# Side-chain swaps in a nanobody against a Bacteroidales DUF3575 protein

The target, a DUF3575 domain-containing protein from a Bacteroidales bacterium: MIKRVLTVFVFLSFTSLIASAQQAASNDDKPRRWFVGGNLGLMIGNVTLIDVSPFVGYMLSERFAVGLGATYKYYHIKNYHFDNYQNRYYHFRSHIYGGPVFARYYISRDFFAHSEYEFLRFRNEIYVDNPSDQRYDRQYVTENVHSMFVGGGYRQRFGSGNAFEIMLLWNLNETLNSPYNNPVIRMGFAIGL

The starting nanobody: EVQLQASGGGFVQPGGSLRLSCAASGYTSPYLGVGWFRQAPGKEREFVSAINLVGSDKTYYADSVKGRFTISRDNSKNTVYLQMNSLRAEDTATYYCAPLISFEQVKRPDRIAYWGQGTQVTVSS

Backbone model:
């Protein structure tokens, strides 16, 4: 229940931020070069993944954009830890945060090339055996992950300056702690300002 | 407490192959991956290979074994394997598997709190 409330609060916060950006852009008499958007992901089951990844970009030219974003992912595995002292299971939880910087070239109206550097910091909730006290102690362990993506995407434009996007990316920096398997499929949306 | 046990060691001639197994001897405590390490007599314990068990199945190998050893897992049996091919005399060691609560432990094995019993691999003519 509390996790569901926090998820709705984060979602509502993102929508408020997008609405505020649109309000600011509509009051500006300059050509619109800014865009905002997000990538969203949801997987539910024995393994749950929630991915909320807003971004902002700027068209440096008619075809070339740069941008940056903020990423939050929640990763949850049911009954990953068993506590022999209390005969119960604990879940594995990972809070992942960071964000990308990216560059994008629109090859055509609907197709684009994309390159991206992403930094993610994992905060893994683990339970460590304490045999002297016959209990498990909760600890947090951090991992830092650097990814370098290259690839391309397609956007389905709608309305004035809005699009749904799908990308096919390849991570050039495959490390042991990487959460990604190549190829990477990413879905999102963008709203022109 | 250590929850992982290495098995499958033995005697093998140079150029031969051997498959080691790493399985829970009871219930396993929380870990992000499994690392294989080895220790030859009179030497420090050294990293061999590791696998990420949380989502990605990424693998990593020490340079001395890359191309010869393959780490994998069996999801149905919750077991991690180390397939060792083209074995050499310098591969003779006691091999251990250990749970990794952080992937930094690959470089810092002194941070691994629990070690299981190892399995002896001997490569000789």
């Amino acid at each position: 229940m509390i996790k569901r409330v926090l998820t709705v609060f984060v979602f509502l916060s993102f929508t408020s931020l997008i609405a505020s950006a649109q309000q600011a852009a509509s009051n500006d008499d300059k050509p619109r070069r800014w865009f905002v958007g997000g990538n969203l992901g949801l997987m539910i089951g024995n393994v749950t993944l929630i991915d909320v990844s807003p971004f902002v970009g700027y068209m440096l030219s008619e075809r070339f954009a740069v941008g940056l974003g903020a990423t939050y992912k929640y990763y949850h595995i049911k009954n990953y830890h068993f506590d022999n002292y209390q005969n119960r299971y604990y879940h594995f939880r990972s809070h992942i945060y960071g964000g990308p910087v990216f560059a994008r070239y629109y090859i055509s109206r609907d197709f684009f090339a994309h390159s991206e550097y992403e930094f993610l910091r994992f905060r893994n909730e683990i339970y460590v055996d304490n045999p002297s006290d016959q209990r498990y102690d909760r600890q947090y362990v951090t991992e830092n992950v650097h990814s370098m993506f290259v690839g391309g995407g397609y956007r389905q434009r709608f309305g004035s300056g809005n699009a749904f996007e799908i990308m096919l990316l390849w991570n050039l920096n495959e490390t042991l702690n990487s959460p990604y398997n190549n190829p990477v499929i990413r879905m999102g949306f963008a709203i022109g300002l | 407490e250590v929850q992982l046990q290495a098995s499958g060691g033995g005697f093998v001639q140079p150029g031969g192959s051997l498959r080691l197994s790493c399985a829970a001897s009871g219930y396993t405590s929380p870990y992000l991956g499994v690392g294989w390490f080895r220790q030859a007599p009179g030497k420090e314990r050294e990293f061999v290979s590791a696998i990420n068990l949380v989502g990605s199945d990424k693998t990593y190998y020490a340079d001395s074994v890359k191309g010869r050893f393959t780490i994998s897992r069996d999801n149905s049996k919750n077991t991690v394997y180390l397939q060792m091919n083209s074995l050499r005399a310098e591969d003779t060691a006691t091999y251990y598997c250990a749970p990794l609560i952080s992937f930094e432990q690959v470089k810092r094995p002194d941070r691994i709190a629990y070690w299981g019993q190892g399995t002896q691999v001997t490569v000789s003519s």

The site is a run of target strands rich in aromatics, including Tyr75, Tyr80 and Phe92, beside a loop stretching from Glu174 to Asn181. The binder's CDR1 lies near Tyr80, CDR2 follows the loop, and CDR3 meets Ile126 and Glu143. Residues are numbered sequentially along each chain, not by an antibody scheme.

The structures are computed, as is every verdict on whether a swap strengthens, weakens or preserves binding; nothing is measured. Each candidate is made from, and compared with, the best design so far, which I call the parent sequence.

Candidate 1. Ile101Tyr and Phe103Asn both alter CDR3. The binder's Ile101 rests on the target's Ile126, while Phe103 lies against Glu143, Leu176 and Asn177 and hydrogen-bonds to Glu143 through its backbone. The resulting binder is predicted to be far looser than the parent sequence, which stays. No reliable pose emerges, so there are no new contacts to read. Losing the phenyl ring or crowding position 101 could each be responsible.

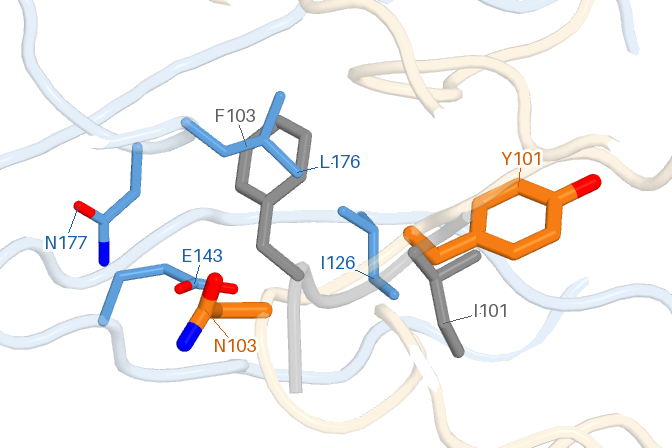
Ile101Tyr and Phe103Asn are laid onto the parent's pose near target Ile126, Glu143, Leu176 and Asn177, with old side chains gray, new ones orange and target residues blue. Dashes in these pictures mark polar contacts in a single prediction; some don't hold up in repeat predictions, and the text doesn't count them.

Candidate 2. Gly26Trp changes a CDR1 residue with no steady target contact. Lys58Leu replaces a CDR2 lysine that forms a salt bridge with the target's Glu174, leans on Leu176 and hydrogen-bonds to the Tyr180 backbone. Against the parent sequence, this variant wins on predicted affinity, and both swaps carry forward. Leu58 settles against the target's Ser178, the binder's Tyr31 picks up target Val128, and Trp26 finds no lasting partner. An exposed salt bridge often earns little after the cost of shedding water, so leucine may be the better bargain, though an indirect effect of Trp26 remains possible.

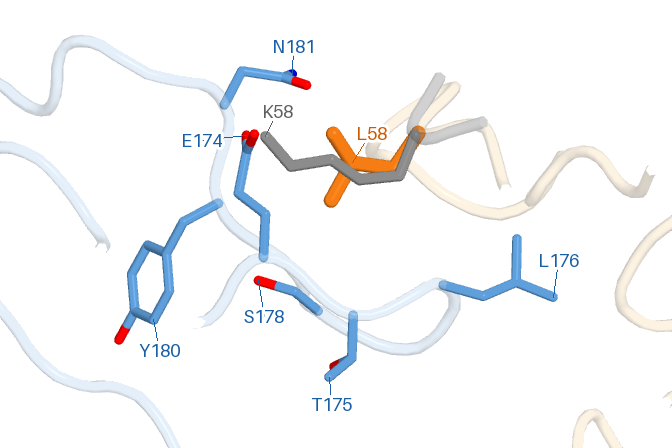
Lys58Leu is shown beside target Glu174, Leu176, Ser178 and Tyr180.

Candidate 3. Leu58Asn replaces the leucine lying on the target's Ser178, and Ala113Asp puts a charge at a CDR3 position with no steady contact. With these swaps, the model suggests the binder may well bind much less avidly, and neither is kept. Asn58 touches target Leu176 and hydrogen-bonds to the backbones of Ser178 and Tyr180. Asp113 stays clear of the target, and the binder's Tyr31 loses Val128. The new hydrogen bonds may merely replace bonds to water, or the aspartate may disturb CDR3.

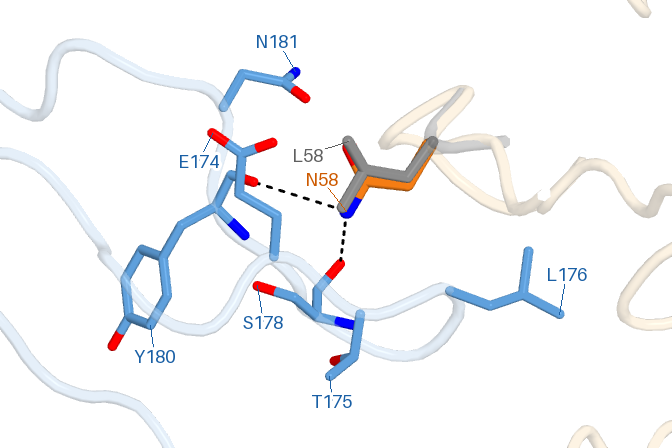
Leu58Asn is shown with target Leu176, Ser178 and Tyr180.

Candidate 4. Ser56Gly is paired with Leu58Asn, again removing the leucine from target Ser178. The binder's Ser56 hydrogen-bonds to the Ser178 backbone, sits against Pro179 and bonds to Asn181 through its own backbone. My read of the prediction is probably a large loss in affinity, so the parent sequence stands. Gly56 keeps only the Asn181 bond, Asn58 again bonds to the loop backbone, and Tyr31 again leaves target Val128. Asn58 is the common suspect in this candidate and the previous one, but glycine also removes contacts and may loosen CDR2.

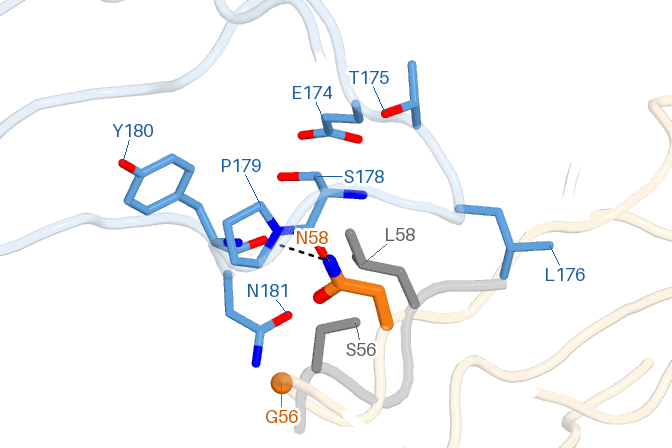
Ser56Gly and Leu58Asn are shown along target Ser178, Pro179, Tyr180 and Asn181.

Candidate 5. Ser29His and Tyr31Arg both fall in CDR1. Ser29 nestles against the target's Tyr80. Tyr31 bonds to Tyr80 through its backbone, rests on Val128 and hydrogen-bonds to the Asp129 backbone. The predicted outcome is a loss of affinity, and the pair is dropped. The binder docks differently, with His29 against target Ile77, Tyr80 and Phe92. Arg31 reaches Phe122 and Pro179, forms a salt bridge with Glu143 and bonds to the Asn177 backbone. These attractive contacts apparently do not repay the loss of the original arrangement.

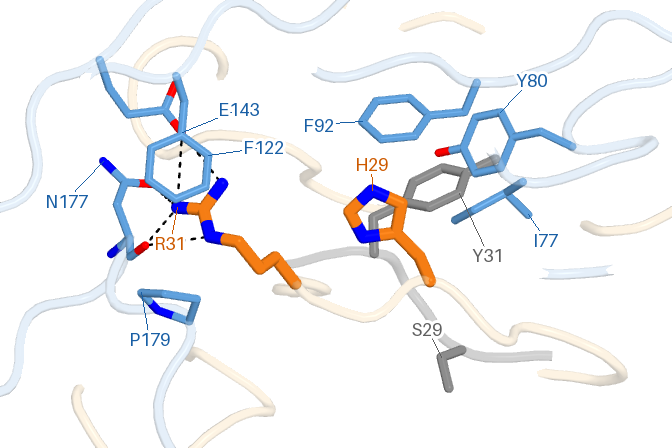
Ser29His and Tyr31Arg are shown with the old binder laid onto the new pose, among target Ile77, Tyr80, Phe92, Phe122, Glu143, Asn177 and Pro179.

Candidate 6. Tyr31Lys replaces the tyrosine that engages target Tyr80, Val128 and Asp129, while Leu58Val shortens the side chain on Ser178. Once these swaps are made, the binder is expected to bind far more loosely, and the parent sequence is retained. The model cannot place it with confidence. A charge in CDR1 or a shorter reach from position 58 might be at fault, but there are no contacts to decide between them.

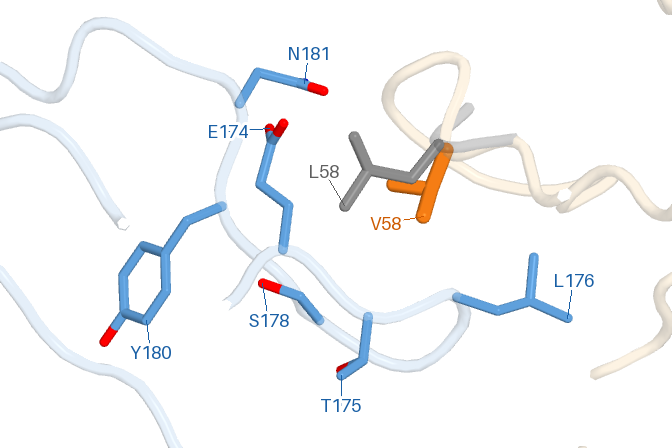
Leu58Val is laid onto the parent's pose beside the target loop from Glu174 to Asn181.

Candidate 7. Ser29Asn and Tyr31Thr revisit the serine on the target's Tyr80 and the tyrosine that also reaches Val128 and Asp129. The result is modelled as a looser binder than the parent sequence and is set aside. Asn29 has no steady contact, and Thr31 keeps only the backbone bond to Tyr80. Both positions give up something, so either could account for the decline.

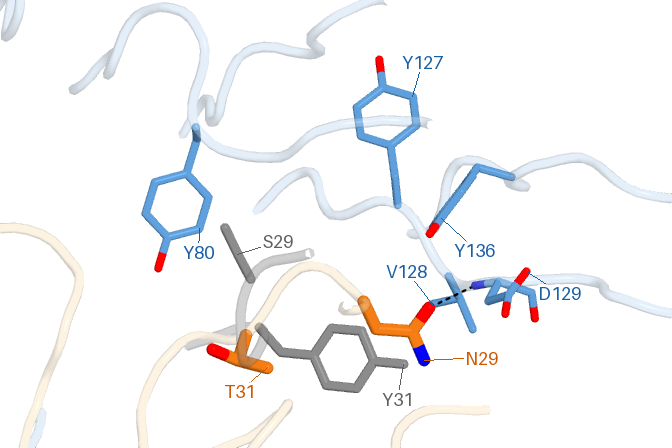
Ser29Asn and Tyr31Thr are shown with the old binder laid onto the new pose, near target Tyr80, Val128 and Asp129.

Candidate 8. Tyr27Gln removes a CDR1 ring that lies on the target's Phe82, and Phe103Thr removes the CDR3 ring on Glu143, Leu176 and Asn177. Against the parent sequence, this variant loses heavily on predicted affinity and goes no further. No dependable pose is found. Two aromatic surfaces give way to smaller polar ones, which plausibly costs packing, and Phe103 is now implicated for a second time.

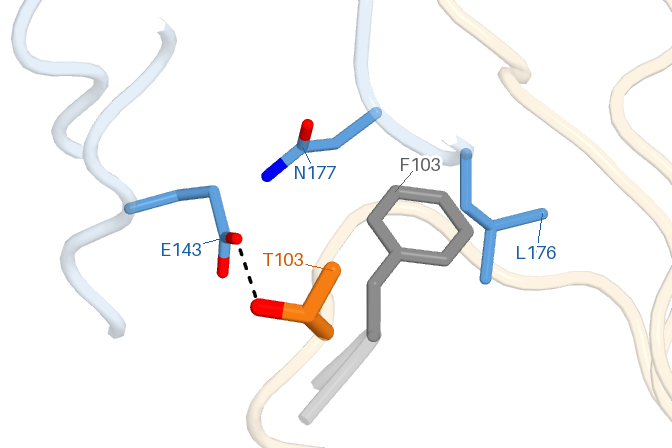
Phe103Thr is shown with target Glu143, Leu176 and Asn177.

Candidate 9. Tyr31Gly, on its own, strips the side chain from the residue touching target Tyr80, Val128 and Asp129. By this calculation the binder may well bind just as before, and the parent sequence keeps its tyrosine. Gly31 preserves the backbone bond to Tyr80, and the binder's Ser29 gains contact with target His81. The ring therefore seems dispensable. Earlier losses involving position 31 more likely reflect the incoming side chain or the accompanying swap.

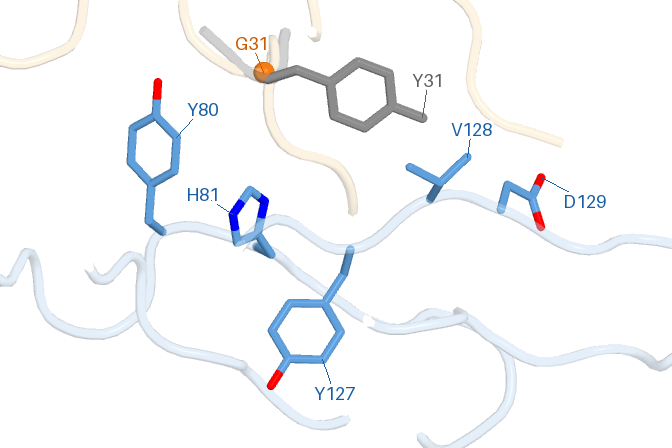
Tyr31Gly is shown near target Tyr80, His81, Val128 and Asp129.

Candidate 10. Ser29Ala removes only the hydroxyl from the serine against the target's Tyr80. I read the prediction as a probable steep drop in affinity, and Ser29 stays. Ala29 merely grazes Tyr80 and His81, and the binder's Tyr31 loses target Val128. With no second swap to blame, I infer that a small, precisely placed hydroxyl helps seat CDR1, a job that histidine and asparagine may also be unable to do.

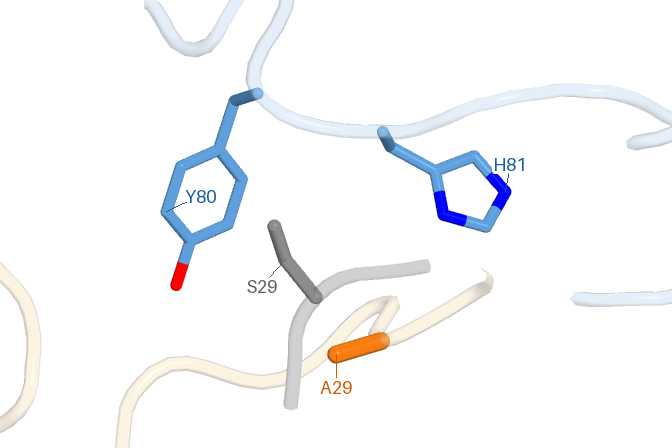
Ser29Ala is shown beside target Tyr80 and His81.

Candidate 11. Ala50Tyr enlarges a CDR2 residue touching the target's Leu176. Ile101Leu reshapes the CDR3 side chain that, in this parent sequence, rests on both Ile126 and Val128. The forecast is a large loss of affinity, so neither swap is adopted. There is no credible pose to inspect. Tyrosine may not fit where a methyl group already meets the target, though leucine's different branching could matter too.

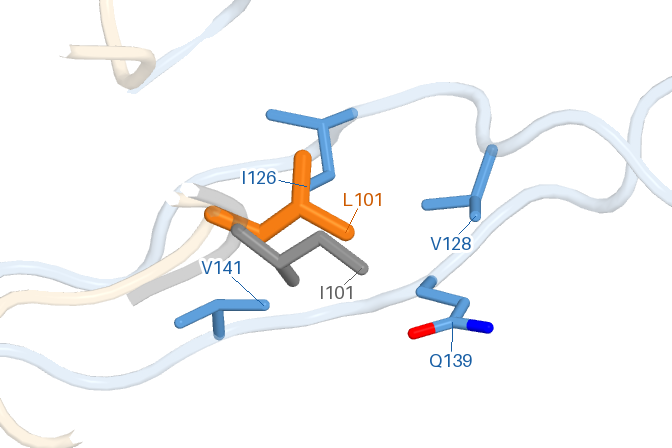
Ile101Leu is laid onto the parent's pose near target Ile126, Val128, Gln139 and Val141.

Candidate 12. Val54Ile adds a carbon to a CDR2 side chain lying against the target's Tyr80 and Phe92. With this swap in place, the binder is predicted to bind more tightly, and it becomes the parent sequence. Ile54 stays on Phe92, no longer packs against Tyr80, and gains a backbone hydrogen bond to Tyr75. The slightly longer side chain probably seats this part of CDR2 better among the aromatics.

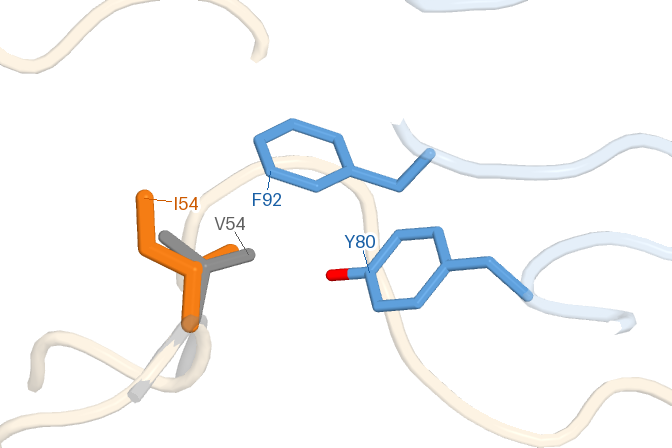
Val54Ile is shown with target Tyr80 and Phe92.

Candidate 13. Tyr31Glu puts an acid where the tyrosine now touches target Tyr80, His81, Val128 and Asp129. Phe103Tyr adds a hydroxyl to the ring on Glu143, Leu176 and Asn177. The resulting binder is computed to be much looser than the parent sequence and is discarded. Its pose is unresolved. Glutamate might repel Asp129, or the added hydroxyl might lack room, so even this conservative change at 103 remains suspect.

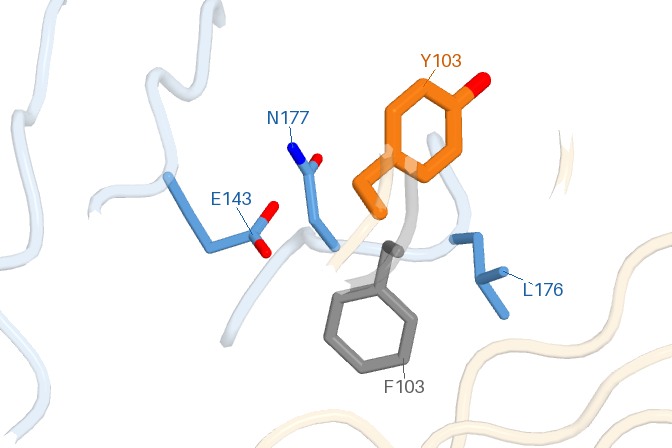
Phe103Tyr is laid onto the parent's pose beside target Glu143, Leu176 and Asn177.

Candidate 14. Ser29Asn again replaces the serine on target Tyr80, this time with Ile51Thr at a CDR2 position that only brushes Leu176. Against the parent sequence, the variant loses badly on modelled affinity and is not kept. Asn29 scarcely reaches Tyr80, and Thr51 remains marginal. Elsewhere, the binder's Tyr31, Leu32 and Ala50 lose target Val128, Glu143 and Leu176, respectively. This fits a need for serine at 29, although Thr51 may also weaken the support beneath CDR2.

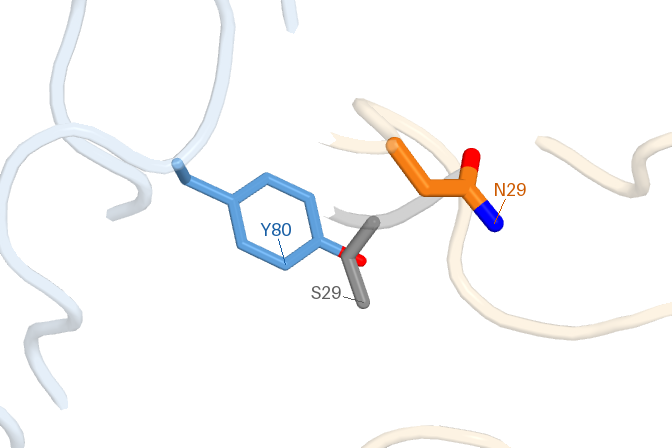
Ser29Asn is shown next to target Tyr80.

Candidate 15. Leu53Tyr and Gly55Met both alter CDR2, where Leu53 has no steady contact and Gly55 just skims the target's Tyr75 and Asn181. With these swaps, the binder may well bind more avidly, according to the model, and both carry forward. Met55 lies against target Tyr75, Ile96, Phe122 and Pro179, while Tyr53 only grazes Tyr80. The binder's Ile54 trades its bond to Tyr75 for packing, and Ser56 loses its bond to Asn181. Its Val2 and Asn52 gain hydrogen bonds to target Asp129 and Ser178, respectively. Methionine filling a vacant hydrophobic patch is the likeliest explanation, though it is not tested alone.

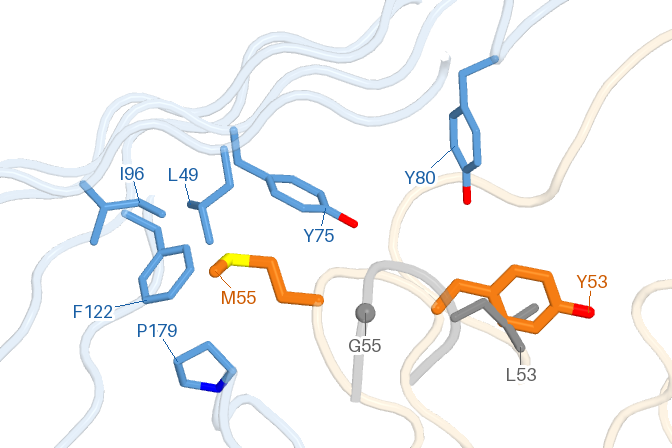
Leu53Tyr and Gly55Met are shown among target Leu49, Tyr75, Tyr80, Ile96, Phe122 and Pro179.

Candidate 15 is the best design overall, carrying Gly26Trp, Leu53Tyr, Val54Ile, Gly55Met and Lys58Leu. Its interface is modelled confidently, and it is predicted to bind far better than the starting nanobody.

The final sequence: EVQLQASGGGFVQPGGSLRLSCAASWYTSPYLGVGWFRQAPGKEREFVSAINYIMSDLTYYADSVKGRFTISRDNSKNTVYLQMNSLRAEDTATYYCAPLISFEQVKRPDRIAYWGQGTQVTVSS

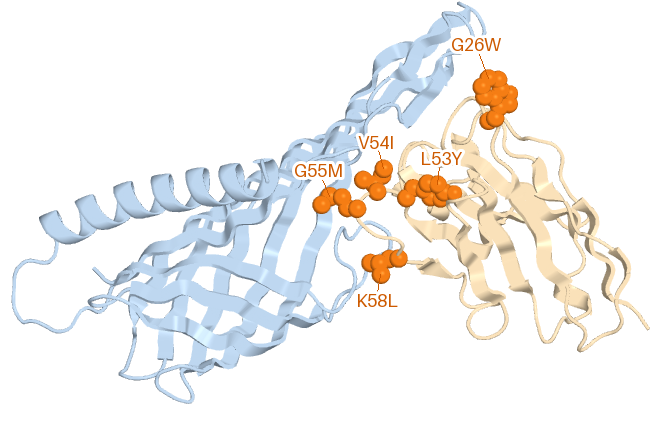
The whole final complex is shown with the target pale blue, the binder pale orange and the side chains that differ from the start as orange spheres.

Against this target, the predictions favor nonpolar CDR2 side chains: isoleucine at 54 against the target's Tyr75, Tyr80 and Phe92, methionine at 55 reaching Ile96 and Phe122, and leucine at 58 along Glu174 and Ser178. The binder's Asn52 and Ser56 supply hydrogen bonds to that same loop's backbone. In CDR1, the predictions favor serine at 29, which in the final model bonds to the Tyr80 backbone, while position 31 seems to matter mainly for its own backbone bond. In CDR3, they favor keeping Ile101 on target Ile126 and Val128, and Phe103 against Glu143, Leu176 and Asn177, with Ser102 bonding to Glu143.

The clearest thing to avoid is giving up Ser29. Charges at 31, asparagine at 58, bulk at 50 and replacements at 101 or 103 also accompany predicted losses, though only ever in paired swaps. Extra hydrogen bonds or salt bridges do not by themselves predict tighter binding here; the predicted gains come with better-placed hydrophobic side chains in CDR2.